The target is a RapZ C-terminal domain-containing protein from Pseudonocardiaceae.

Target sequence: MRIVSFGYLHGEPPAADLVVDVRQLLRDPARARNGGLLDLDGRNWMVRDAVMTTPGAVELVHGLYHGVFHLCVIAFKPVTVAFGCAGGRHRSVALAEHLAHLLATDPMGNGGNPVPAQVEHLHVHLPRVLRDGDDNREAGR

Starting antibody Fv, numbered sequentially along each chain: VH: QVQLQQSGAELVRPGTSVKISCKASGYGSSKRSIGWVKQRPGHGLEWIGDIFIFSGLTNYNEKFKGKATLTADTSSSTAYMQLSSLTSEDSAVYFCATPRDGDMYWGQGTTLTVSS VL: DIQMTQSSSSFSVSLGDRTTITCKASEDVKNALAWFQQKPGNAPRLLISGASTLQTGVPSRFSGSGSGKDYTLSITSLQTEDVATYYCQQYKSDPPTFGGGTKLEIK

The two are predicted to dock like this:
């Protein structure tokens, strides 16, 4: 299966069987604290921790892991899941990495073979997209 | 508050393996990252890698791939670091640490002595 | 890996004096820089993150400054409890890397 991260500010969602838009569901904790996290990405351990300790993040990834695991069992083609946040650098990247790991290791025993996933981060390398006033409001979403 | 409690000091022979534990307690203890740091006299501090306890997702310093293996047990909120093929170069104090809200909490350290 | 250099391994300073500790990165770390204090037998303590953000409970006599590759920790009125080894750390790129440390001692 394939897991993709992207930023809505950089284009339309990629083609996928499931698109998870977290812009309005999870706050971007990298913008809420001034610790130098804004210029890092969701593969960095401090950013990953900040995303995954956001209320609802673990529950979202856990719920997706169970559902996507079973979709992969019944599908007759490779399943593609996409995570989208505003910039495609923090939330979508960290969530994609965690989902891929859970599917590959199946640590909670969903009763099937682990599902290896290819992870692709489409916009993780792009600079921040700035709008008048966007820097402070994006952290509050 | 988060507290990190590490396993006790180890004295081991070269060529063996050792497993060091770091138990997180407090609110949300299974939903956090644990990083591992090596400290040797004259070599300062070195980052080994990190693990998110809930998922088991790891990231390693390339220097420690093959030397260190990070695992976690979500039900006990405990992270583990196994060090293999031990040499005198592995004699050090090993710390676990976790970030929280712009701060960092540390375990007390585990002294490893590799001696013939 | 980004290499972090603290050019002085130790300083001897008098109580009440001002001192500075410098840290140089091999490439621009974009203020993703932390300062740690460590006393013998203890774990490190985070003093400064983001090059200049003072952590809760850290005395205001500590401050951080710098940008790009060059960073500084300042202590403006040295107290006896400030005798320790100080490390900088970059967290811009994985793996995070530390400077070699600077030990402060009292004259």
């Amino acid at each position: 299966m394939r897991i993709v991260s992207f930023g809505y500010l950089h284009g339309e969602p990629p083609a996928a069987d499931l698109v998870v838009d977290v812009r309005q569901l999870l706050r971007d904790p990298a913008r809420a604290r001034n610790g130098g996290l804004l210029d890092l990405d969701g593969r960095n351990w401090m950013v990953r921790d900040a995303v995954m300790t956001t209320p609802g993040a673990v529950e979202l990834v856990h719920g997706l892991y169970h559902g996507v695991f079973h979709l992969c069992v019944i599908a007759f083609k490779p399943v593609t899941v996409a995570f989208g946040c505003a910039g495609g650098r923090h939330r979508s990247v960290a969530l994609a990495e965690h989902l891929a790991h859970l599917l590959a290791t199946d640590p909670m025993g969903n009763g099937g073979n682990p599902v290896p996933a290819q992870v692709e981060h489409l916009h993780v390398h792009l600079p921040r997209v700035l709008r008048d006033g966007d820097d402070n409001r994006e952290a509050g979403r | 508050q988060v507290q990190l409690q590490q396993s006790g000091a180890e004295l081991v022979r070269p060529g063996t393996s050792v497993k060091i534990s770091c138990k997180a307690s407090g609110y949300g203890s299974s939903k956090r990252s644990i990083g591992w740091v090596k400290q040797r006299p004259g070599h300062g501090l070195e980052w080994i890698g990190d693990i998110f306890i809930f998922s088991g997702l790891t990231n390693y310093n390339e220097k420690f791939k093959g030397k260190a293996t990070l695992t976690a047990d979500t039900s006990s909120s405990t992270a583990y670091m196994q060090l293999s093929s031990l040499t005198s170069e592995d004699s050090a104090v090993y710390f676990c640490a976790t970030p929280r809200d712009g701060d960092m909490y540390w375990g007390q350290g585990t002294t490893l002595t590799v001696s013939s | 890996d980004i290499q972090m250099t603290q050019s002085s391994s130790s300083f001897s300073v008098s109580l009440g004096d001002r001192t500075t500790i410098t840290c140089k990165a091999s490439e621009d770390v974009k203020n993703a820089l932390a300062w740690f204090q460590q006393k013998p037998g203890n774990a490190p303590r985070l003093l400064i993150s983001g090059a200049s953000t003072l952590q809760t409970g850290v005395p205001s006599r500590f401050s951080g400054s710098g940008s790009g590759k060059d960073y500084t920790l300042s202590i403006t009125s040295l107290q006896t409890e400030d005798v320790a080894t100080y490390y900088c750390q970059q967290y811009k790129s994985d793996p995070p890397t530390f400077g070699g440390g600077t030990k402060l001692e009292i004259k």

All structures and binding effects here are computed, and none has been measured.

Step 1 changes heavy-chain Ile34 to Phe, Phe52 to His and Ala97 to Gln, and is predicted to be tolerated. His52, in CDR-H2, still lies against the target's Met52 and His98 but loses Val58. Gln97 now reaches the target's Trp45, which position 34 only grazes either way. Gains and losses may cancel, and the starting design remains the current lead.

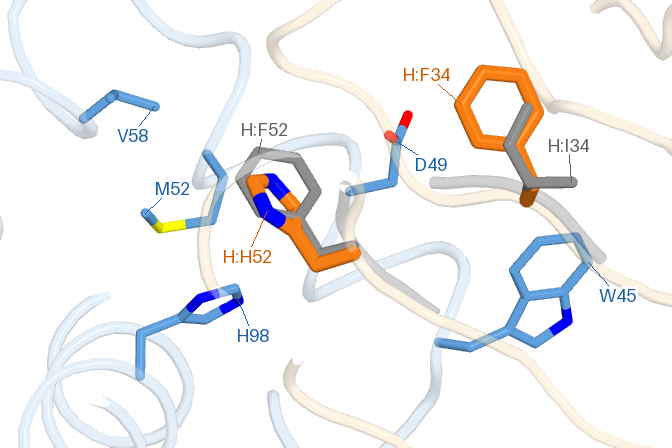
Heavy-chain Phe52 to His and Ile34 to Phe near target Trp45, Met52 and His98, with old side chains gray, new ones orange and target residues blue. In every panel, a dashed line is a polar contact in that particular model; the text follows the consensus of the predictions, so the two can differ.

Step 2 takes heavy-chain Lys31 to Val and Ser55 to Tyr. It ranks far lower, with no reliable binding geometry. Valine cannot replace the salt bridge from Lys31 to target Glu59, and tyrosine may be too bulky where Ser55 hydrogen-bonds to target His98.

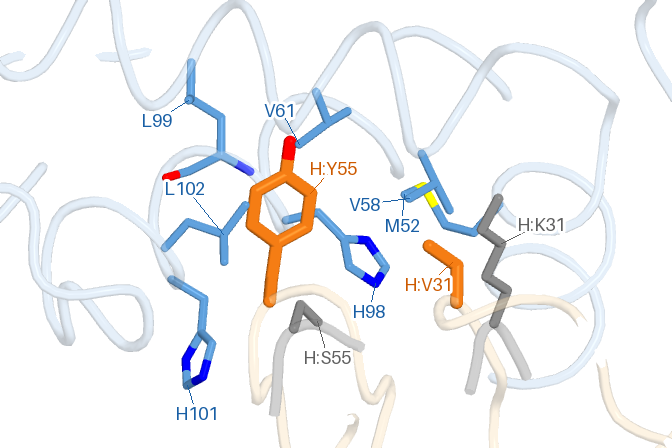
Heavy-chain Ser55 to Tyr and Lys31 to Val, overlaid on the earlier pose near target Val58, His98 and His101.

In step 3, heavy-chain Phe52 to Lys is predicted to be severely damaging, and the complex cannot be placed confidently. The ring sat among target Met52, Val58 and His98, a largely nonpolar patch that probably accommodates another ring better than a flexible, charged chain.

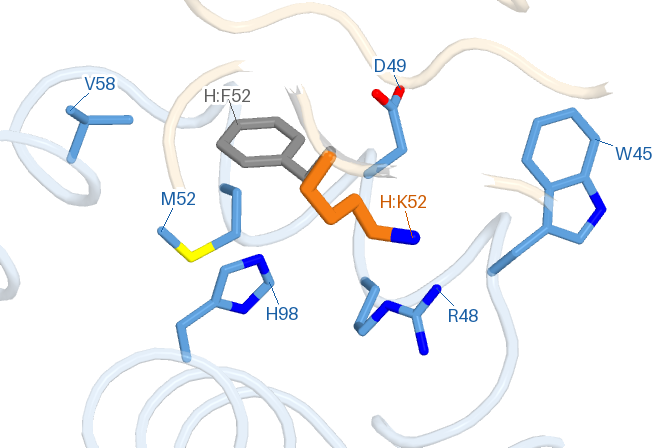
Heavy-chain Phe52 to Lys, overlaid on the earlier pose near target Met52, Val58 and His98.

Step 4 combines heavy-chain Lys31 to Trp, Ser33 to Lys and Asp101 to Gln. The variant ranks much worse, and its orientation is uncertain. Asp101 had no lasting contact, so suspicion falls on CDR-H1: the partner of target Glu59 is gone, and a long lysine replaces a small serine fitted against target Trp45 and Asp49.

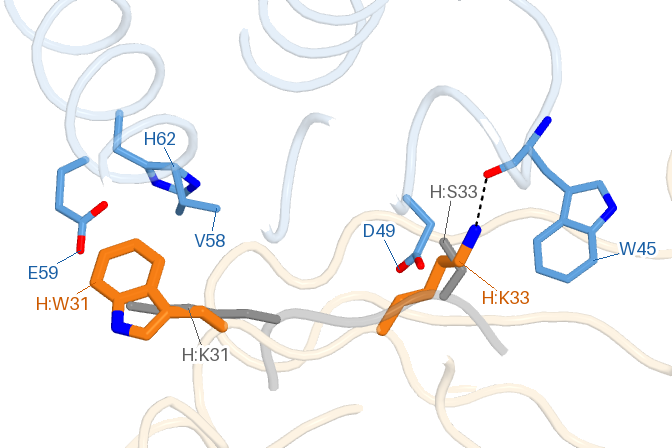
Heavy-chain Lys31 to Trp and Ser33 to Lys, with target Trp45, Asp49 and Glu59.

With heavy-chain Gly102 to Ser in step 5, the modelled interaction is essentially unchanged. This CDR-H3 glycine only skimmed target Arg33, whereas serine touches target Asn34 and hydrogen-bonds to its backbone. A bond to a loop may merely replace one to water. The serine is not kept.

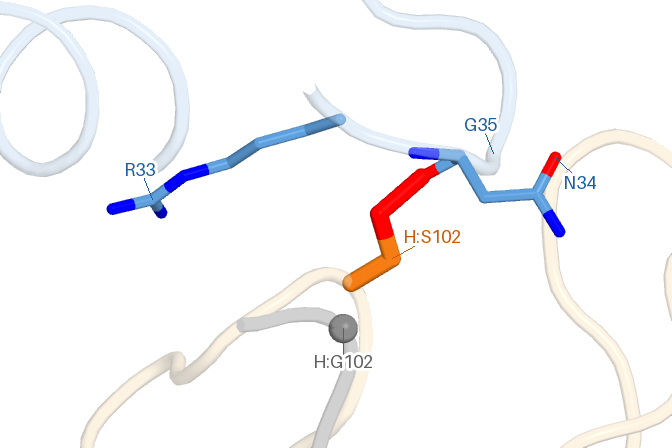
Heavy-chain Gly102 to Ser beside target Arg33, Asn34 and Gly35.

Step 6, light-chain Asp94 to Ser, ranks about level. The CDR-L3 aspartate only brushed target Arg43, Asn44 and Trp45, and serine makes no persistent contact, so little seems to be at stake. Asp94 stays.

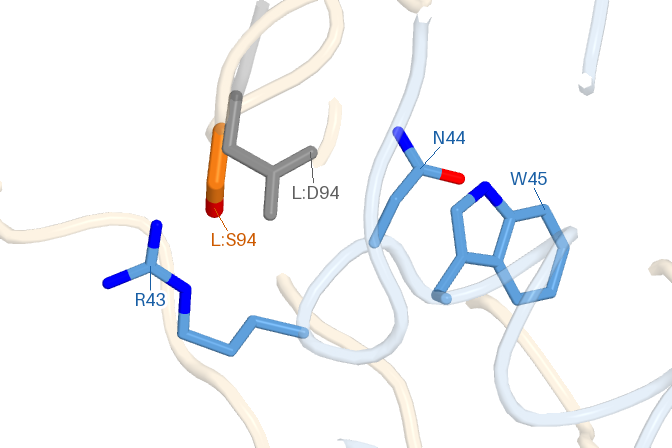
Light-chain Asp94 to Ser near target Arg43, Asn44 and Trp45.

Step 7 changes heavy-chain Ile34 to Trp, Ser55 to Gln and Pro99 to Lys. It ranks far lower and yields no dependable complex. Ile34 was marginal, but Ser55 bonded to target His98 and His101, and Pro99 rested on target Trp45 and Asp49. Crowding or a buried charge could be responsible.

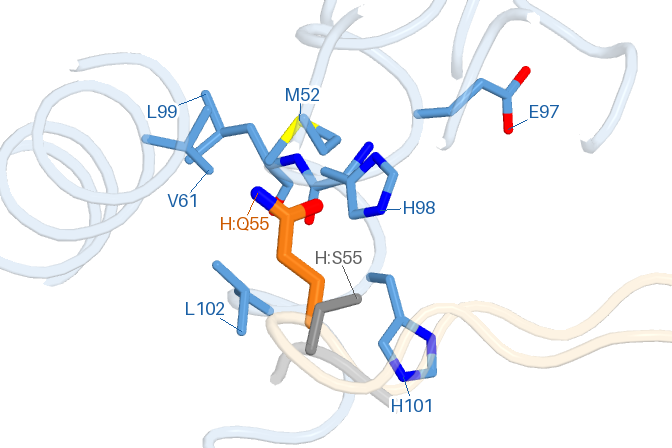
Heavy-chain Ser55 to Gln, overlaid on the earlier pose near target His98, His101 and Leu102.

Step 8 brings heavy-chain Phe54 to Trp, heavy-chain Leu57 to Asn and light-chain Ser49 to Asp. The combination is predicted to be advantageous. Trp54 keeps the phenylalanine's contacts with target Val58 and His62 and extends to Val61 and Leu102, covering more nonpolar helical surface. Light-chain Asp49, a framework residue, forms a salt bridge with target Arg33, where serine hardly reached the target. Asn57 holds the backbone bond to target His101 but gives up Glu97. The contributions cannot be separated here, and all three enter the current lead.

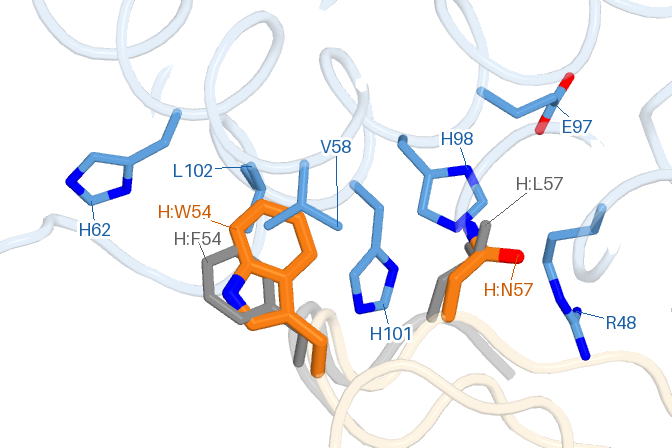
Heavy-chain Leu57 to Asn and Phe54 to Trp, with target Val58, His62, His98, His101 and Leu102.

Heavy-chain Pro99 to Leu, in step 9, is predicted to be tolerated. Leucine preserves the CDR-H3 packing on target Trp45 and Met46, but loses proline's contact with target Asp49 and its backbone bond to Arg33. Meanwhile heavy-chain Ser33 shifts a hydrogen bond from target Trp45 to Asp49. The exchange appears even, and the current lead keeps proline.

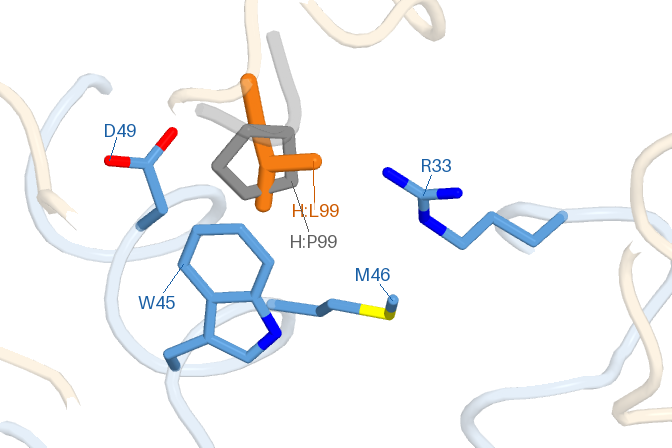
Heavy-chain Pro99 to Leu among target Arg33, Trp45, Met46 and Asp49.

Step 10 takes heavy-chain Arg32 to Leu, Asp50 to Glu and Arg100 to His. The modelled interaction gets much weaker, with no trustworthy arrangement. Heavy-chain Asp50 lay on target Trp45 while pairing with Arg48, and glutamate, though equally charged, may be too long. The lost arginines, close to target Asp49 and Thr53, could also matter.

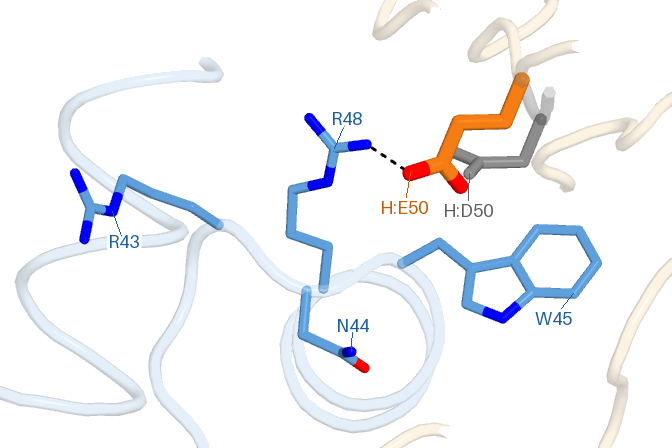
Heavy-chain Asp50 to Glu beside target Trp45 and Arg48.

Step 11 introduces heavy-chain Lys31 to His, heavy-chain Gly56 to Pro and light-chain Lys92 to Phe. This ranks far worse, leaving the binding mode unresolved. Both lysines faced target acids, Glu59 and Asp39 respectively, and proline could distort the backbone where Gly56 bonds to target His101. Every replacement of Lys31 has fared badly, though always alongside other substitutions.

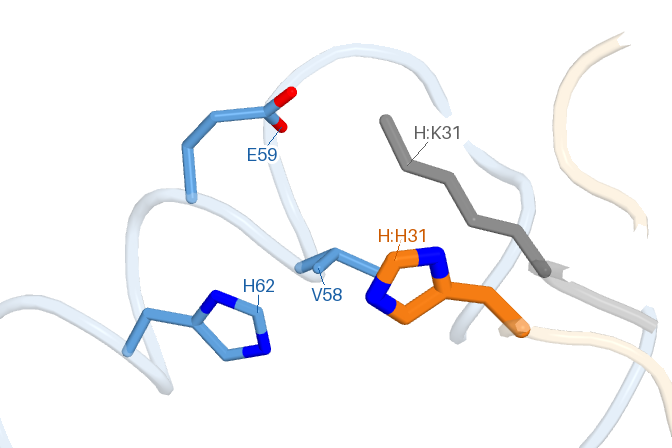
Heavy-chain Lys31 to His near target Val58, Glu59 and His62.

Step 12 returns heavy-chain Asn57 to Leu, and the modelled interaction gets stronger. Leucine retains the contacts with target His98 and His101, regains Glu97 and adds Arg48. Even charged residues have hydrocarbon stems, which leucine probably covers better than asparagine. This becomes the current lead, and suggests that the gain in step 8 came from heavy-chain Trp54, light-chain Asp49 or both.

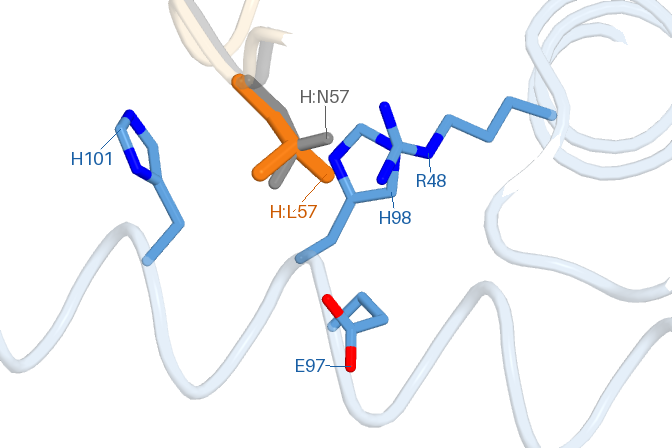
Heavy-chain Asn57 to Leu against target Arg48, Glu97, His98 and His101.

In step 13, heavy-chain Gly35 to Arg, Phe52 to Thr and Thr98 to Lys together rank much lower, and no convincing complex emerges. Threonine removes the ring from target Met52 and His98, while long cations replace small residues at the edge of target Trp45. Lost packing and crowding are both plausible causes.

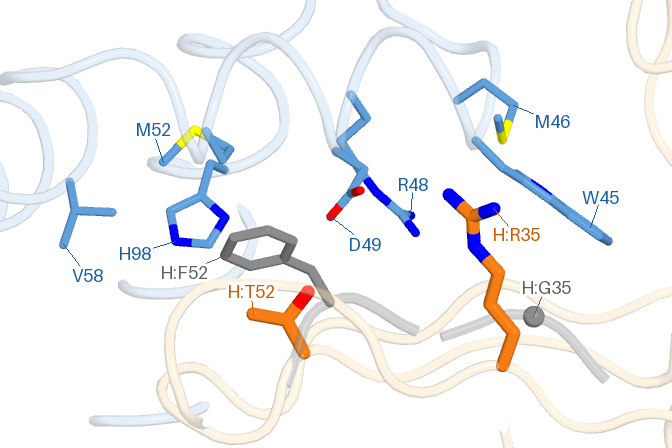
Heavy-chain Phe52 to Thr and Gly35 to Arg, with target Trp45, Met52 and His98.

Step 14 changes heavy-chain Ser33 to Leu, Leu57 to Tyr and Thr98 to Lys, and is predicted to be highly damaging. Tyr57 keeps leucine's contacts and adds a hydrogen bond to target Glu97. However, Leu33 loses serine's bonds to target Trp45 and Asp49, Lys98 finds no stable partner, and heavy-chain Asp50 and Met104 come away from Trp45. Disruption around that tryptophan likely outweighs any benefit from the new bond.

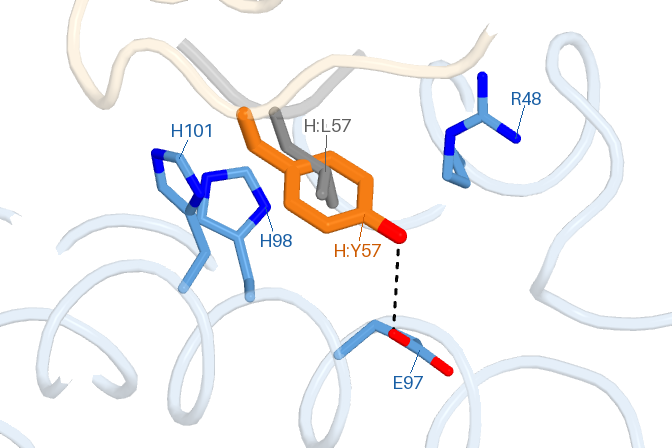
Heavy-chain Leu57 to Tyr with target Arg48, Glu97, His98 and His101.

Step 15 pairs heavy-chain Pro99 to Leu with light-chain Asp94 to Glu, and ranks higher. Asp94 has by now gained a hydrogen bond to target Asn44, and the longer glutamate keeps it while also packing there. Leu99 stays on target Trp45 and Met46, and heavy-chain Ser33 gains bonds to target Arg48 and Asp49. Leu99 alone was neutral in an earlier background, so the gain may come from Glu94 or the combination. Both join the current lead.

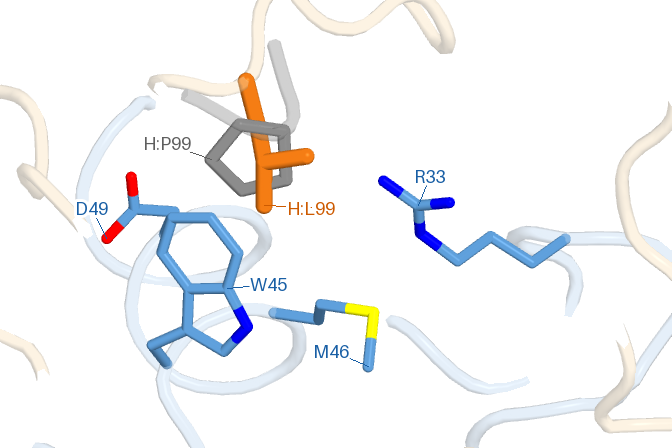
Heavy-chain Pro99 to Leu beside target Trp45, Met46 and Asp49.

Step 16, heavy-chain Asp50 to Ser, ranks worse. Serine still touches target Trp45 but cannot form the salt bridge with Arg48, which also loses its contacts with heavy-chain Ser33 and Phe52. New contacts from heavy-chain Leu57 and Thr58 to that arginine apparently do not compensate, and Asp50 is retained.

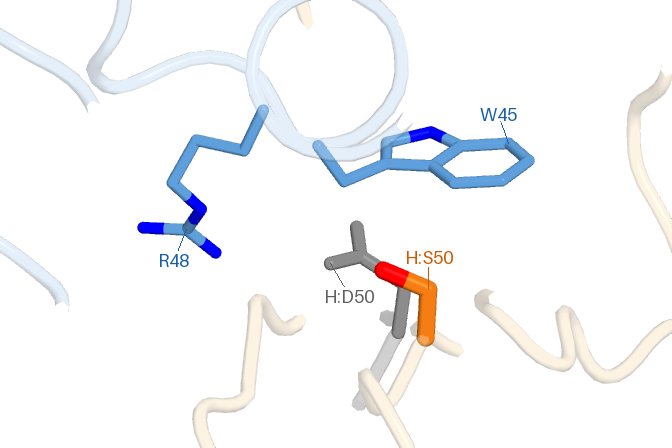
Heavy-chain Asp50 to Ser next to target Trp45 and Arg48.

The best design comes from step 15 and ranks far higher than the start, with a confidently modelled interface. It carries heavy-chain Phe54 to Trp and Pro99 to Leu, and light-chain Ser49 to Asp and Asp94 to Glu.

Its sequence: VH: QVQLQQSGAELVRPGTSVKISCKASGYGSSKRSIGWVKQRPGHGLEWIGDIFIWSGLTNYNEKFKGKATLTADTSSSTAYMQLSSLTSEDSAVYFCATLRDGDMYWGQGTTLTVSS VL: DIQMTQSSSSFSVSLGDRTTITCKASEDVKNALAWFQQKPGNAPRLLIDGASTLQTGVPSRFSGSGSGKDYTLSITSLQTEDVATYYCQQYKSEPPTFGGGTKLEIK

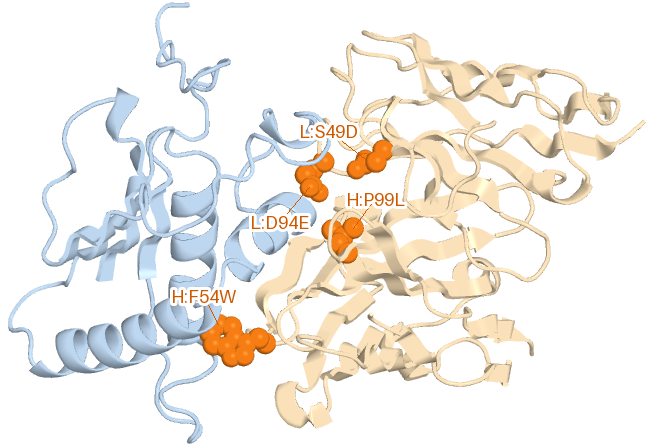
The whole final complex, with the target pale blue, the binder pale orange and side chains that differ from the start as orange spheres.

For this target, the predictions favor nonpolar cover on the helices, flanked by matched charges. Heavy-chain CDR-H2 supplies much of that cover: a ring at 52 against target Met52 and His98, tryptophan at 54 across Val58, Val61, His62 and Leu102, and leucine at 57 along Glu97, His98 and His101. Between them, small Ser55 and Gly56 make backbone bonds to target His101. Target Trp45 is enclosed by heavy-chain Trp47, Met104, leucine or proline at 99, and a compact Ser33 that bonds to target Arg48 and Asp49.

The favored charge pairs are heavy-chain Asp50 with target Arg48, heavy-chain Lys31 with Glu59, light-chain Asp49 with Arg33 and light-chain Lys30 with Asp39, while light-chain Glu94 reaches target Asn44. Single substitutions argue most clearly against lysine at heavy-chain 52, asparagine at 57 and serine at 50. Combined ones suggest also avoiding bulk at heavy-chain 33 and 55, long cations around target Trp45, and the loss of heavy-chain Lys31.